Biochemist: The target is a GST C-terminal domain-containing protein from Gammaproteobacteria: MFFEQYSHEPFIAVARFINKYLGLPAERIEEYHNLQSKGHKALSIMDKALVEHDYLVGNELTIADIALYAYTHVAEEGGFDLKLYPNIQAWCQRIREYSGYLDMI

The starting design is a 72-residue minibinder: SRAMKERILAKLRRMLEYMDQHSVPELGAQLMDKFEEAGFAQAFSDEDAKELVIWGHRVLKYMIASLERQLS

The predicted pose of the binder on its target:
């Protein structure tokens, strides 16, 4: 509980850790469900914003895109089906081509 | 291409210079203003925006260092 009020990172990144590296143990399932709910809400809002923009806050790359890409591009490892969010998929591809190296993080 | 990587590096360096000239609270407030303008501020708190600034700054430095190594 120490980090949920202070970090955006825990939704997707913690869900990814629980799912991929811990194998979704029984004692973490309730936490994982909560993270899935929060993560899908955030992804849905992001996807809607990207209908009209190439980037999260407009047509310029900002620090928000860089920070959120670091978690969003591997969200499927946390159990989030990115096929539900086609504008996020396109956004991830734009960021990947822009940086060349975000997948090394 | 090498030319493309150099253009990207130059843009990332300018972004880093701007961020280094401002405090985290100032950058967080600017980011929240942009989230409000774009219509998705409800996804993020003021604390989330400050954390995105902090995390994004670290990732930005990593990206710059990686491109510098490739171009050296």
């Amino acid at each position: 509980m120490f980090f949920e009020q202070y970090s955006h990172e825990p939704f997707i990144a913690v869900a990814r850790f629980i799912n991929k590296y811990l194998g979704l143990p029984a004692e973490r399932i309730e936490e994982y469900h909560n993270l899935q709910s929060k993560g899908h809400k955030a992804l849905s809002i992001m996807d809607k914003a990207l209908v009209e923009h190439d980037y999260l806050v407009g047509n310029e790359l900002t620090i928000a895109d860089i920070a959120l890409y670091a978690y969003t591009h591997v969200a499927e490892e946390g159990g989030f089906d990115l096929k539900l969010y086609p504008n996020i998929q396109a956004w991830c591809q734009r960021i990947r081509e822009y940086s060349g190296y975000l997948d090394m993080i | 291409s090498r030319a493309m990587k150099e253009r990207i590096l130059a843009k990332l360096r300018r972004m880093l210079e701007y961020m280094d000239q401002h405090s985290v609270p100032e950058l967080g407030a600017q980011l929240m203003d942009k989230f409000e303008e774009a219509g998705f501020a409800q996804a993020f708190s003021d604390e989330d925006a400050k954390e995105l600034v902090i995390w994004g700054h670290r990732v930005l430095k990593y990206m710059i260092a990686s491109l510098e190594r490739q171009l050296s």

Where does it sit?

Structural biologist: Its three helices and a loop cover a largely nonpolar site, including the target's Ile45, Leu56, Ile63, Ile66, Ala67, Leu68, Tyr71 and Tyr98. All structures and binding effects here are computed, not measured.

Biochemist: In the starting design, our first template, Asp48 on helix 3 only grazes the target's His8. What does D48K do?

Structural biologist: Predicted binding is reduced, so the template stays. Lys48 is just as marginal against His8. Elsewhere, binder Ala38 loses target Val57, while the target's Met46 and Phe3 gain contacts. The charge reversal may be unfavorable, but the contacts offer no clear explanation.

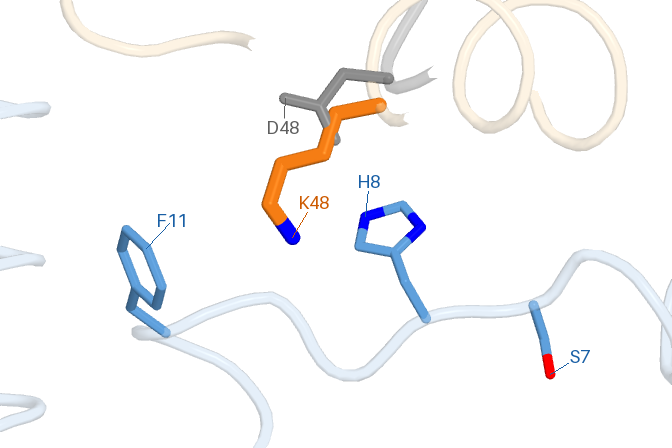
D48K near target Ser7, His8 and Phe11, with the old side chain gray, the new one orange and target residues blue. The close-ups each come from a single predicted structure, whose polar contacts are dashed; the text counts only contacts that most of the models share.

Biochemist: The binder's loop residue Phe44 rests against target Leu68. How does F44Y fare?

Structural biologist: Predicted binding is essentially unchanged, and the template keeps phenylalanine. Tyr44 also meets Leu68, which suggests that the ring serves the same purpose and the added hydroxyl finds room.

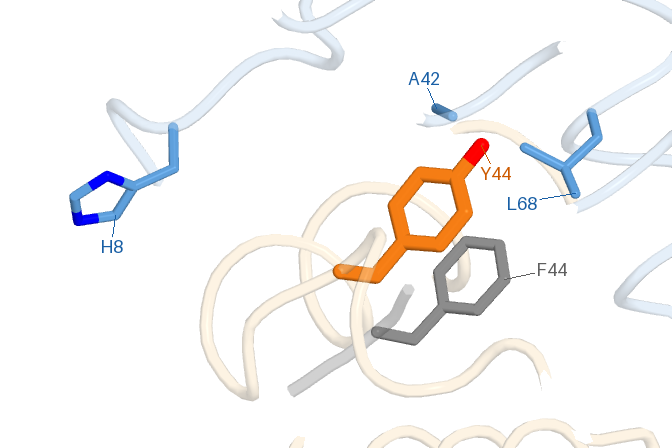
F44Y with the target's His8, Ala42 and Leu68.

Biochemist: And L31F+Q42L+F44L? The original residues contact target Ala64, Ile45 and Leu68, respectively.

Structural biologist: The predicted effect is negative, and the variant is dropped. It cannot be placed reliably on the target, so its contacts are unknown. Phenylalanine might crowd Ala64, or the altered loop might fit less well, but no single mutation can be blamed.

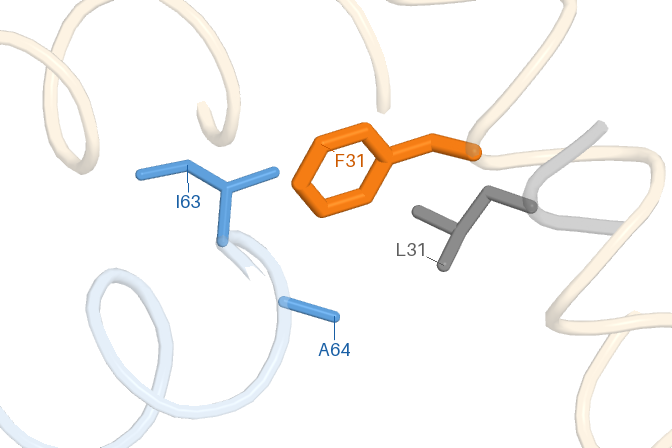
L31F beside target Ile63 and Ala64.

Biochemist: His57 on binder helix 3 just brushes target Ile63. What about H57Y?

Structural biologist: The modelled interaction stays about as strong, so His57 remains. The tyrosine finds no lasting partner, although binder Met63 picks up target Tyr101. Position 57 probably lies too far to the side for a larger ring to help.

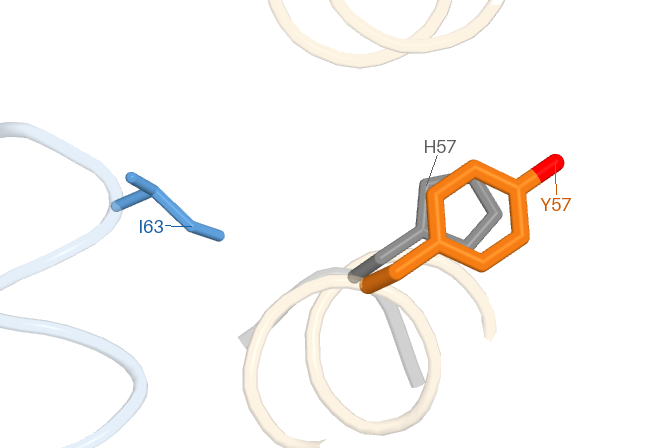
H57Y and the target's Ile63.

Biochemist: On the same helix, Leu52 lies against target Ala67 and Leu68. What happens with L52M?

Structural biologist: Predicted binding is improved, and this variant becomes the template. Met52 keeps those partners and reaches target Tyr71, plausibly because its unbranched, flexible chain extends farther over the nonpolar surface. The whole binder also shifts: its Tyr18, Lys34 and Phe35 gain target Ile63, Ala64 and Leu56, respectively, while its Ala38, Leu60 and Tyr62 lose contacts. The benefit may partly reflect that reseating.

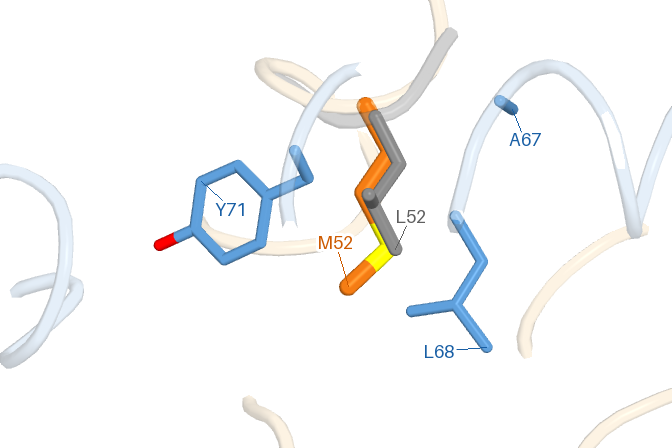
L52M with target Ala67, Leu68 and Tyr71, the old binder superimposed on the new pose.

Biochemist: Lys11 on binder helix 1 forms a salt bridge with target Glu60 and a hydrogen bond to the backbone of target Leu61. What does K11H do?

Structural biologist: The predicted effect is neutral, and lysine stays. His11 keeps the backbone bond and both touches and hydrogen-bonds to Glu60, which may make up for the salt bridge. Meanwhile, binder Met15 gains target Ile66, and binder Phe35 loses target Leu56.

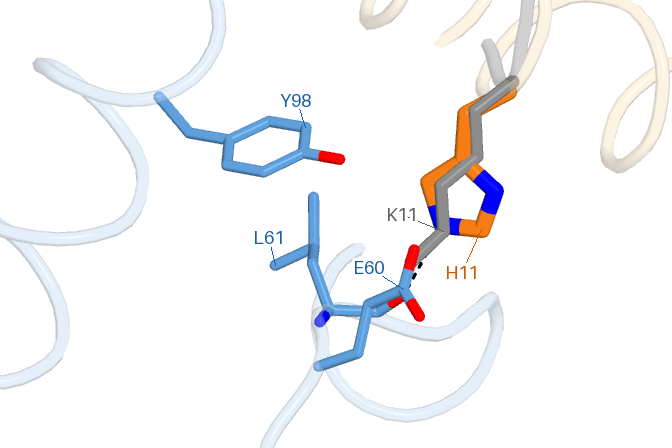
K11H among target Glu60, Leu61 and Tyr98.

Biochemist: Val59 on binder helix 3 contacts target Ile66, Tyr69 and Ala70. How does V59W compare?

Structural biologist: No clear change in affinity is expected, so the template holds. Trp59 retains Tyr69 and Ala70 but trades Ile66 for target His73, while binder Met15 takes up contact with Ile66. The large ring seems to redistribute the packing without improving it.

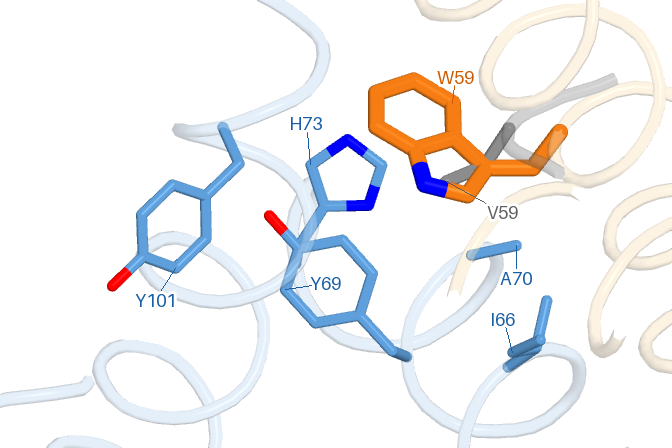
V59W with target Ile66, Tyr69, Ala70, His73 and Tyr101.

Biochemist: In this template, Phe44 touches the target's Met46, Leu68 and Tyr71. What follows from F44S?

Structural biologist: The modelled interaction gets weaker, and serine is not kept. Ser44 only skims target Gln5, and the binder moves. Its Phe40 loses target Ala49, and its Ala43 loses target Ala42 and Ile45. The cost may come from this wider loosening of the loop, rather than simply from the missing ring.

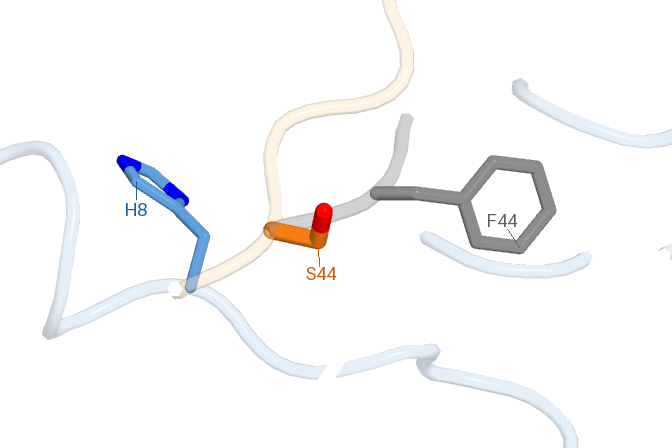
F44S near target His8, with the old binder overlaid on the new pose.

Biochemist: Trp55 on binder helix 3 now lies against target Arg16 and Ala70. What about W55L?

Structural biologist: Predicted binding is about the same, leaving the template as it is. Leu55 contacts target Ala70 and Tyr71, and binder Ser45 gains a hydrogen bond to the backbone of target His8. The bulky indole appears dispensable.

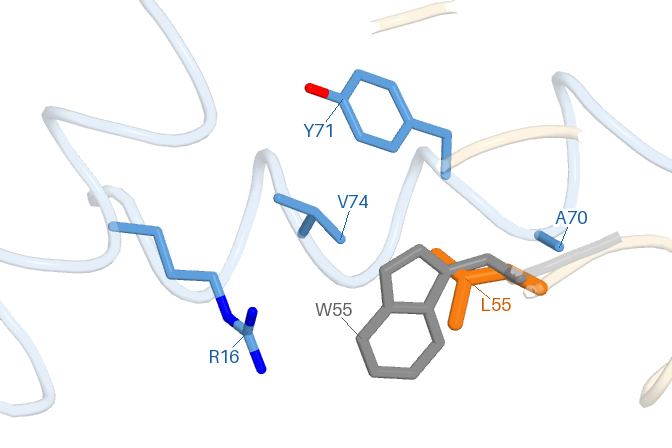
W55L with target Arg16, Ala70, Tyr71 and Val74.

Biochemist: Take F35V+M52E+G56Q. Binder Phe35 contacts target Leu56 and Leu68, and Met52 covers target Ala67, Leu68 and Tyr71. Binder Gly56 is just within reach of target Ile66, Ala67 and Ala70.

Structural biologist: Predicted binding is greatly reduced, and none of these carries forward. No dependable bound arrangement emerges. The combination shrinks a hydrophobic side chain, brings a charge to a nonpolar patch and adds bulk where glycine allowed close approach. Any of these could contribute.

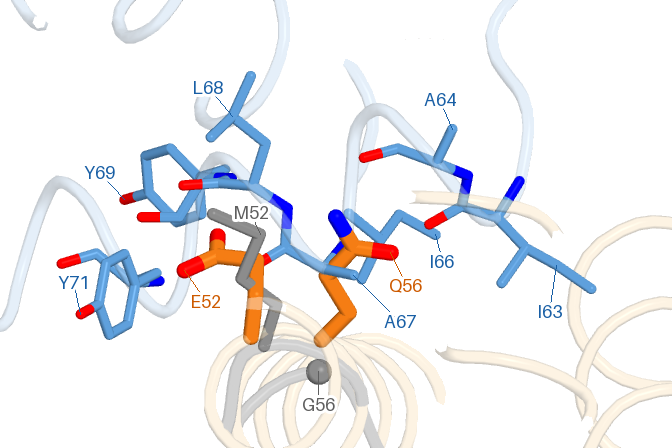
M52E+G56Q placed on the earlier design's pose, near target Ile66, Ala67, Leu68 and Tyr71.

Biochemist: Ile8 on binder helix 1 leans on target Tyr98. What is the effect of I8R?

Structural biologist: It is expected to enhance affinity, and it joins L52M in the template. Arg8 still lies against Tyr98 and also hydrogen-bonds to its backbone. Arginine probably suits the spot because its aliphatic stem preserves packing while its tip donates hydrogen bonds. Binder Ser66 and Gln70 also gain bonds to the backbone of target Ser99, though binder Ala43 loses target Ile45.

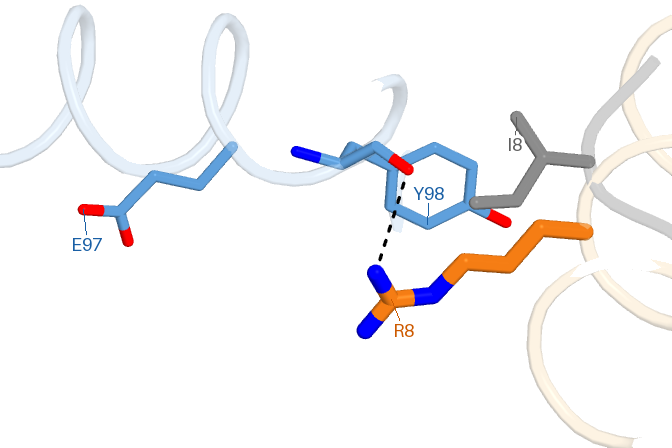
I8R beside the target's Glu97 and Tyr98.

Biochemist: The template's Trp55 now makes only glancing contact with target Ala70. What does W55E give?

Structural biologist: A neutral predicted effect, so this variant is not adopted. Glu55 touches target Val74, and binder Ser45 meets target His8. Tolerance of a charge suggests that position 55 is partly exposed to solvent.

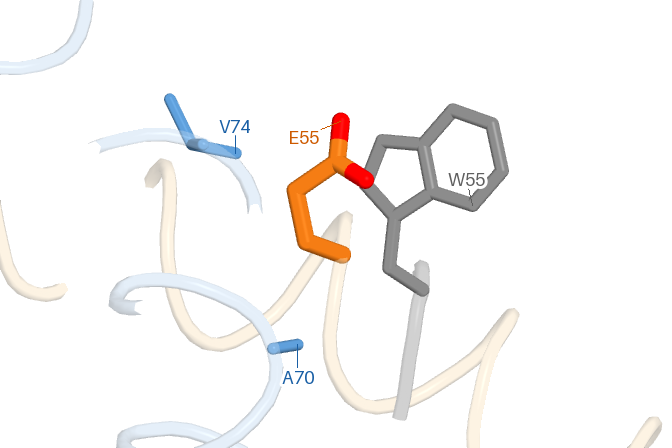
W55E with target Ala70 and Val74.

Biochemist: Binder Phe44 currently sits against target Leu68 and Tyr71. And F44E?

Structural biologist: Predicted binding is roughly unchanged, and Phe44 stays. Glu44 has no stable partner, and the binder's Tyr18, Ala43 and Asp48 lose interactions. However, its Arg8 gains a hydrogen bond to the backbone of target Glu97, and its Met15 and Phe35 reach target Ile66 and Ala64. Those gains may compensate. Because the template differs from the one for F44S, the comparison cannot show that glutamate suits this position better than serine.

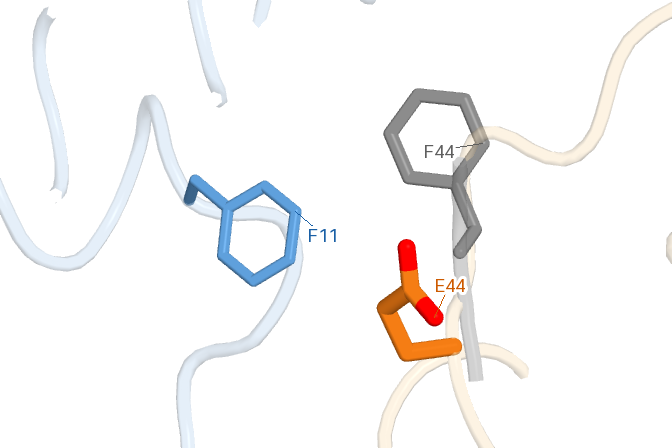
F44E near target Phe11, the old binder aligned to the new pose.

Biochemist: What about W55Q, replacing that same tryptophan at the fringe of target Ala70?

Structural biologist: The modelled interaction holds steady, as does the template. Gln55 has the same faint contact with Ala70. Together with leucine and glutamate, this suggests that the side chain here contributes little.

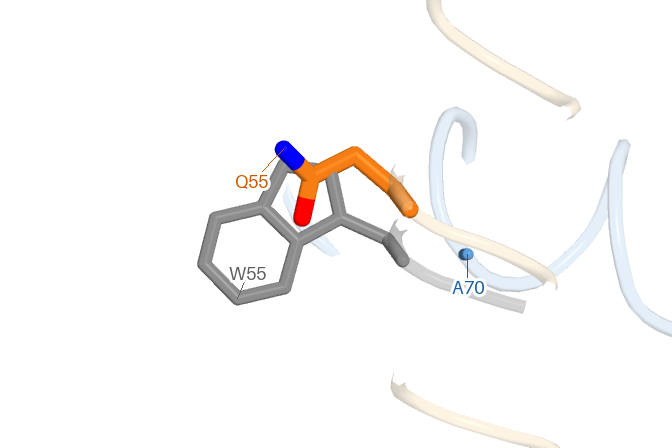
W55Q next to target Ala70.

Biochemist: Leu12 on binder helix 1 touches target Tyr98. How does L12M do?

Structural biologist: Expected affinity is much the same, and leucine is retained. Met12 also meets Tyr98, and binder Ala43 regains target Ile45. Either nonpolar chain seems adequate, and methionine's reach brings it no new partner here.

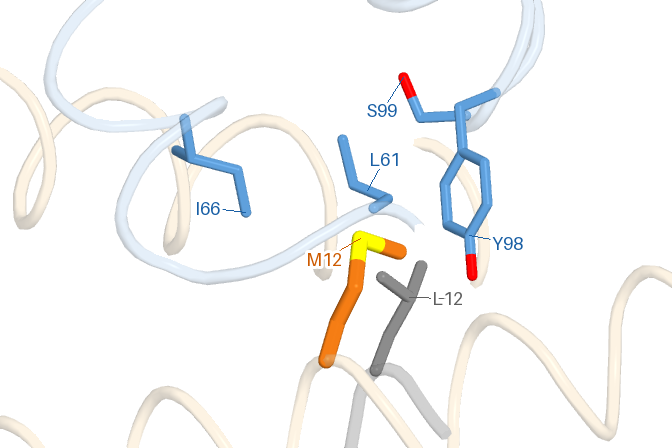
L12M among target Leu61, Ile66, Tyr98 and Ser99.

Biochemist: Binder Val59 still contacts target Ile66, Tyr69 and Ala70. What comes of V59I?

Structural biologist: Predicted binding is effectively unchanged, so valine stays. Ile59 keeps those partners and adds target Tyr101, while binder Ser66 hydrogen-bonds to the backbone of target Gly100. As the tryptophan variant also suggests, valine may already supply the useful packing.

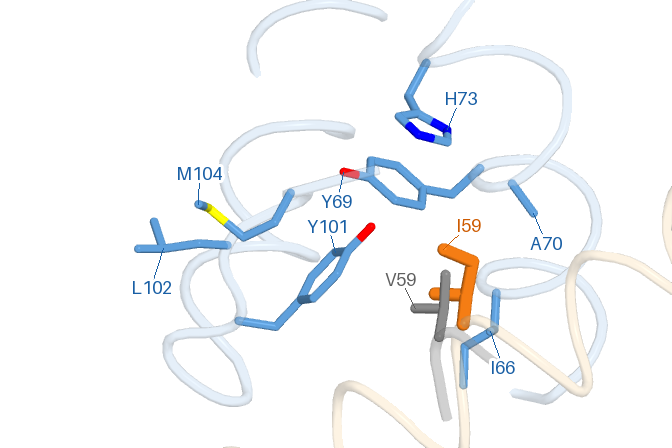
V59I with target residues including Ile66, Tyr69, Ala70 and Tyr101.

Biochemist: Consider E51I+L60D+M63L, all on binder helix 3. Glu51 grazes target Tyr71, Leu60 contacts target Ile66, and Met63 lies against target Ile66, Tyr98 and Ser99.

Structural biologist: The predicted effect is strongly negative, and the template stands. The variant has no trustworthy placement from which to read contacts. Aspartate beside nonpolar Ile66 is a plausible cause, since burying a carboxylate is costly, but its effect cannot be separated from those of the other mutations.

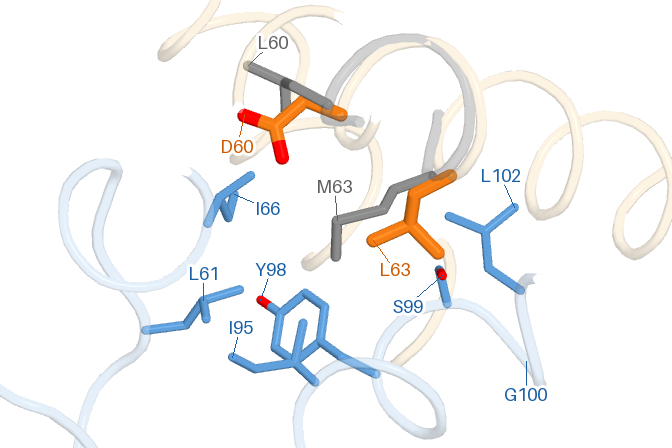
L60D+M63L set on the earlier design's pose, near target Leu61, Ile66, Tyr98 and Ser99.

Biochemist: And F40I+W55E+Y62G? Binder Phe40, in the loop, contacts target Ile45, Met46, Ala49, Leu56 and Leu68. On binder helix 3, Trp55 and Tyr62 only brush target Ala70 and Leu102, respectively.

Structural biologist: The modelled interaction gets stronger, and all three mutations enter the template. Ile40 keeps Ile45 and Leu56, while Glu55 and Gly62 scarcely reach target Ala70 and Tyr101. The new contacts arise nearby: binder Ala38 meets target Leu56, and binder Arg58 forms a salt bridge with target Asp103 and rests against target Ile105. Removing bulky rings may let these neighbors settle closer. W55E alone is neutral, so the gain seems to need at least one of the other mutations, though neither is isolated.

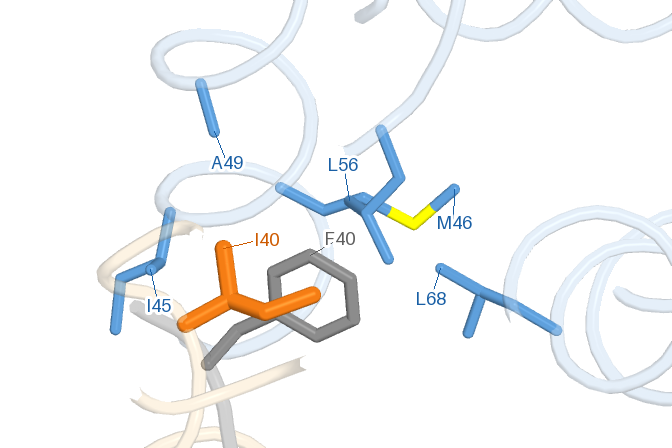
F40I with target Ile45, Met46, Ala49, Leu56 and Leu68.

Biochemist: Which design ranks best overall?

Structural biologist: That variant, which carries I8R+F40I+M52's parent mutation L52M+W55E+Y62G. Its predicted binding is greatly improved over the start, and its interface is modelled with confidence. The sequence is: SRAMKERRLAKLRRMLEYMDQHSVPELGAQLMDKFEEAGIAQAFSDEDAKEMVIEGHRVLKGMIASLERQLS

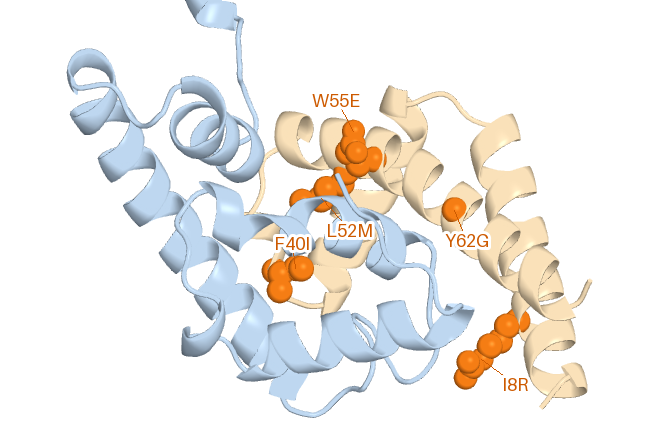
The whole final complex, with the target pale blue, the binder pale orange and side chains that differ from the start as orange spheres.

Biochemist: So what does this target want from a binder?

Structural biologist: The predictions favor a nonpolar center. Flexible methionine at binder position 52 spans target Ala67, Leu68 and Tyr71. The binder's Val59, Leu60 and Met63 cover target Ile66, its Met15, Tyr18 and Met19 surround target Ile63, and its Leu31, Phe35, Ile40 and Phe44 extend the cover across target Ala64, Leu56, Ile45 and Leu68.

Around that center, they favor polar groups with specific partners. These include binder Arg8 reaching the backbone of target Tyr98, a hydrogen-bond donor at position 11 for target Glu60 and Leu61, binder Ser66 and Gln70 at the backbone of target Ser99, and binder Arg58 paired with target Asp103.

Binder position 55 accepts varied chemistry, and extra bulk at 57 or 59 brings no predicted gain. The predictions argue against lysine at 48 and serine at 44, although 44 tolerates tyrosine and glutamate in their respective templates. They also caution against carboxylates at 52 and 60, facing the nonpolar center, though that evidence comes only from combined mutations.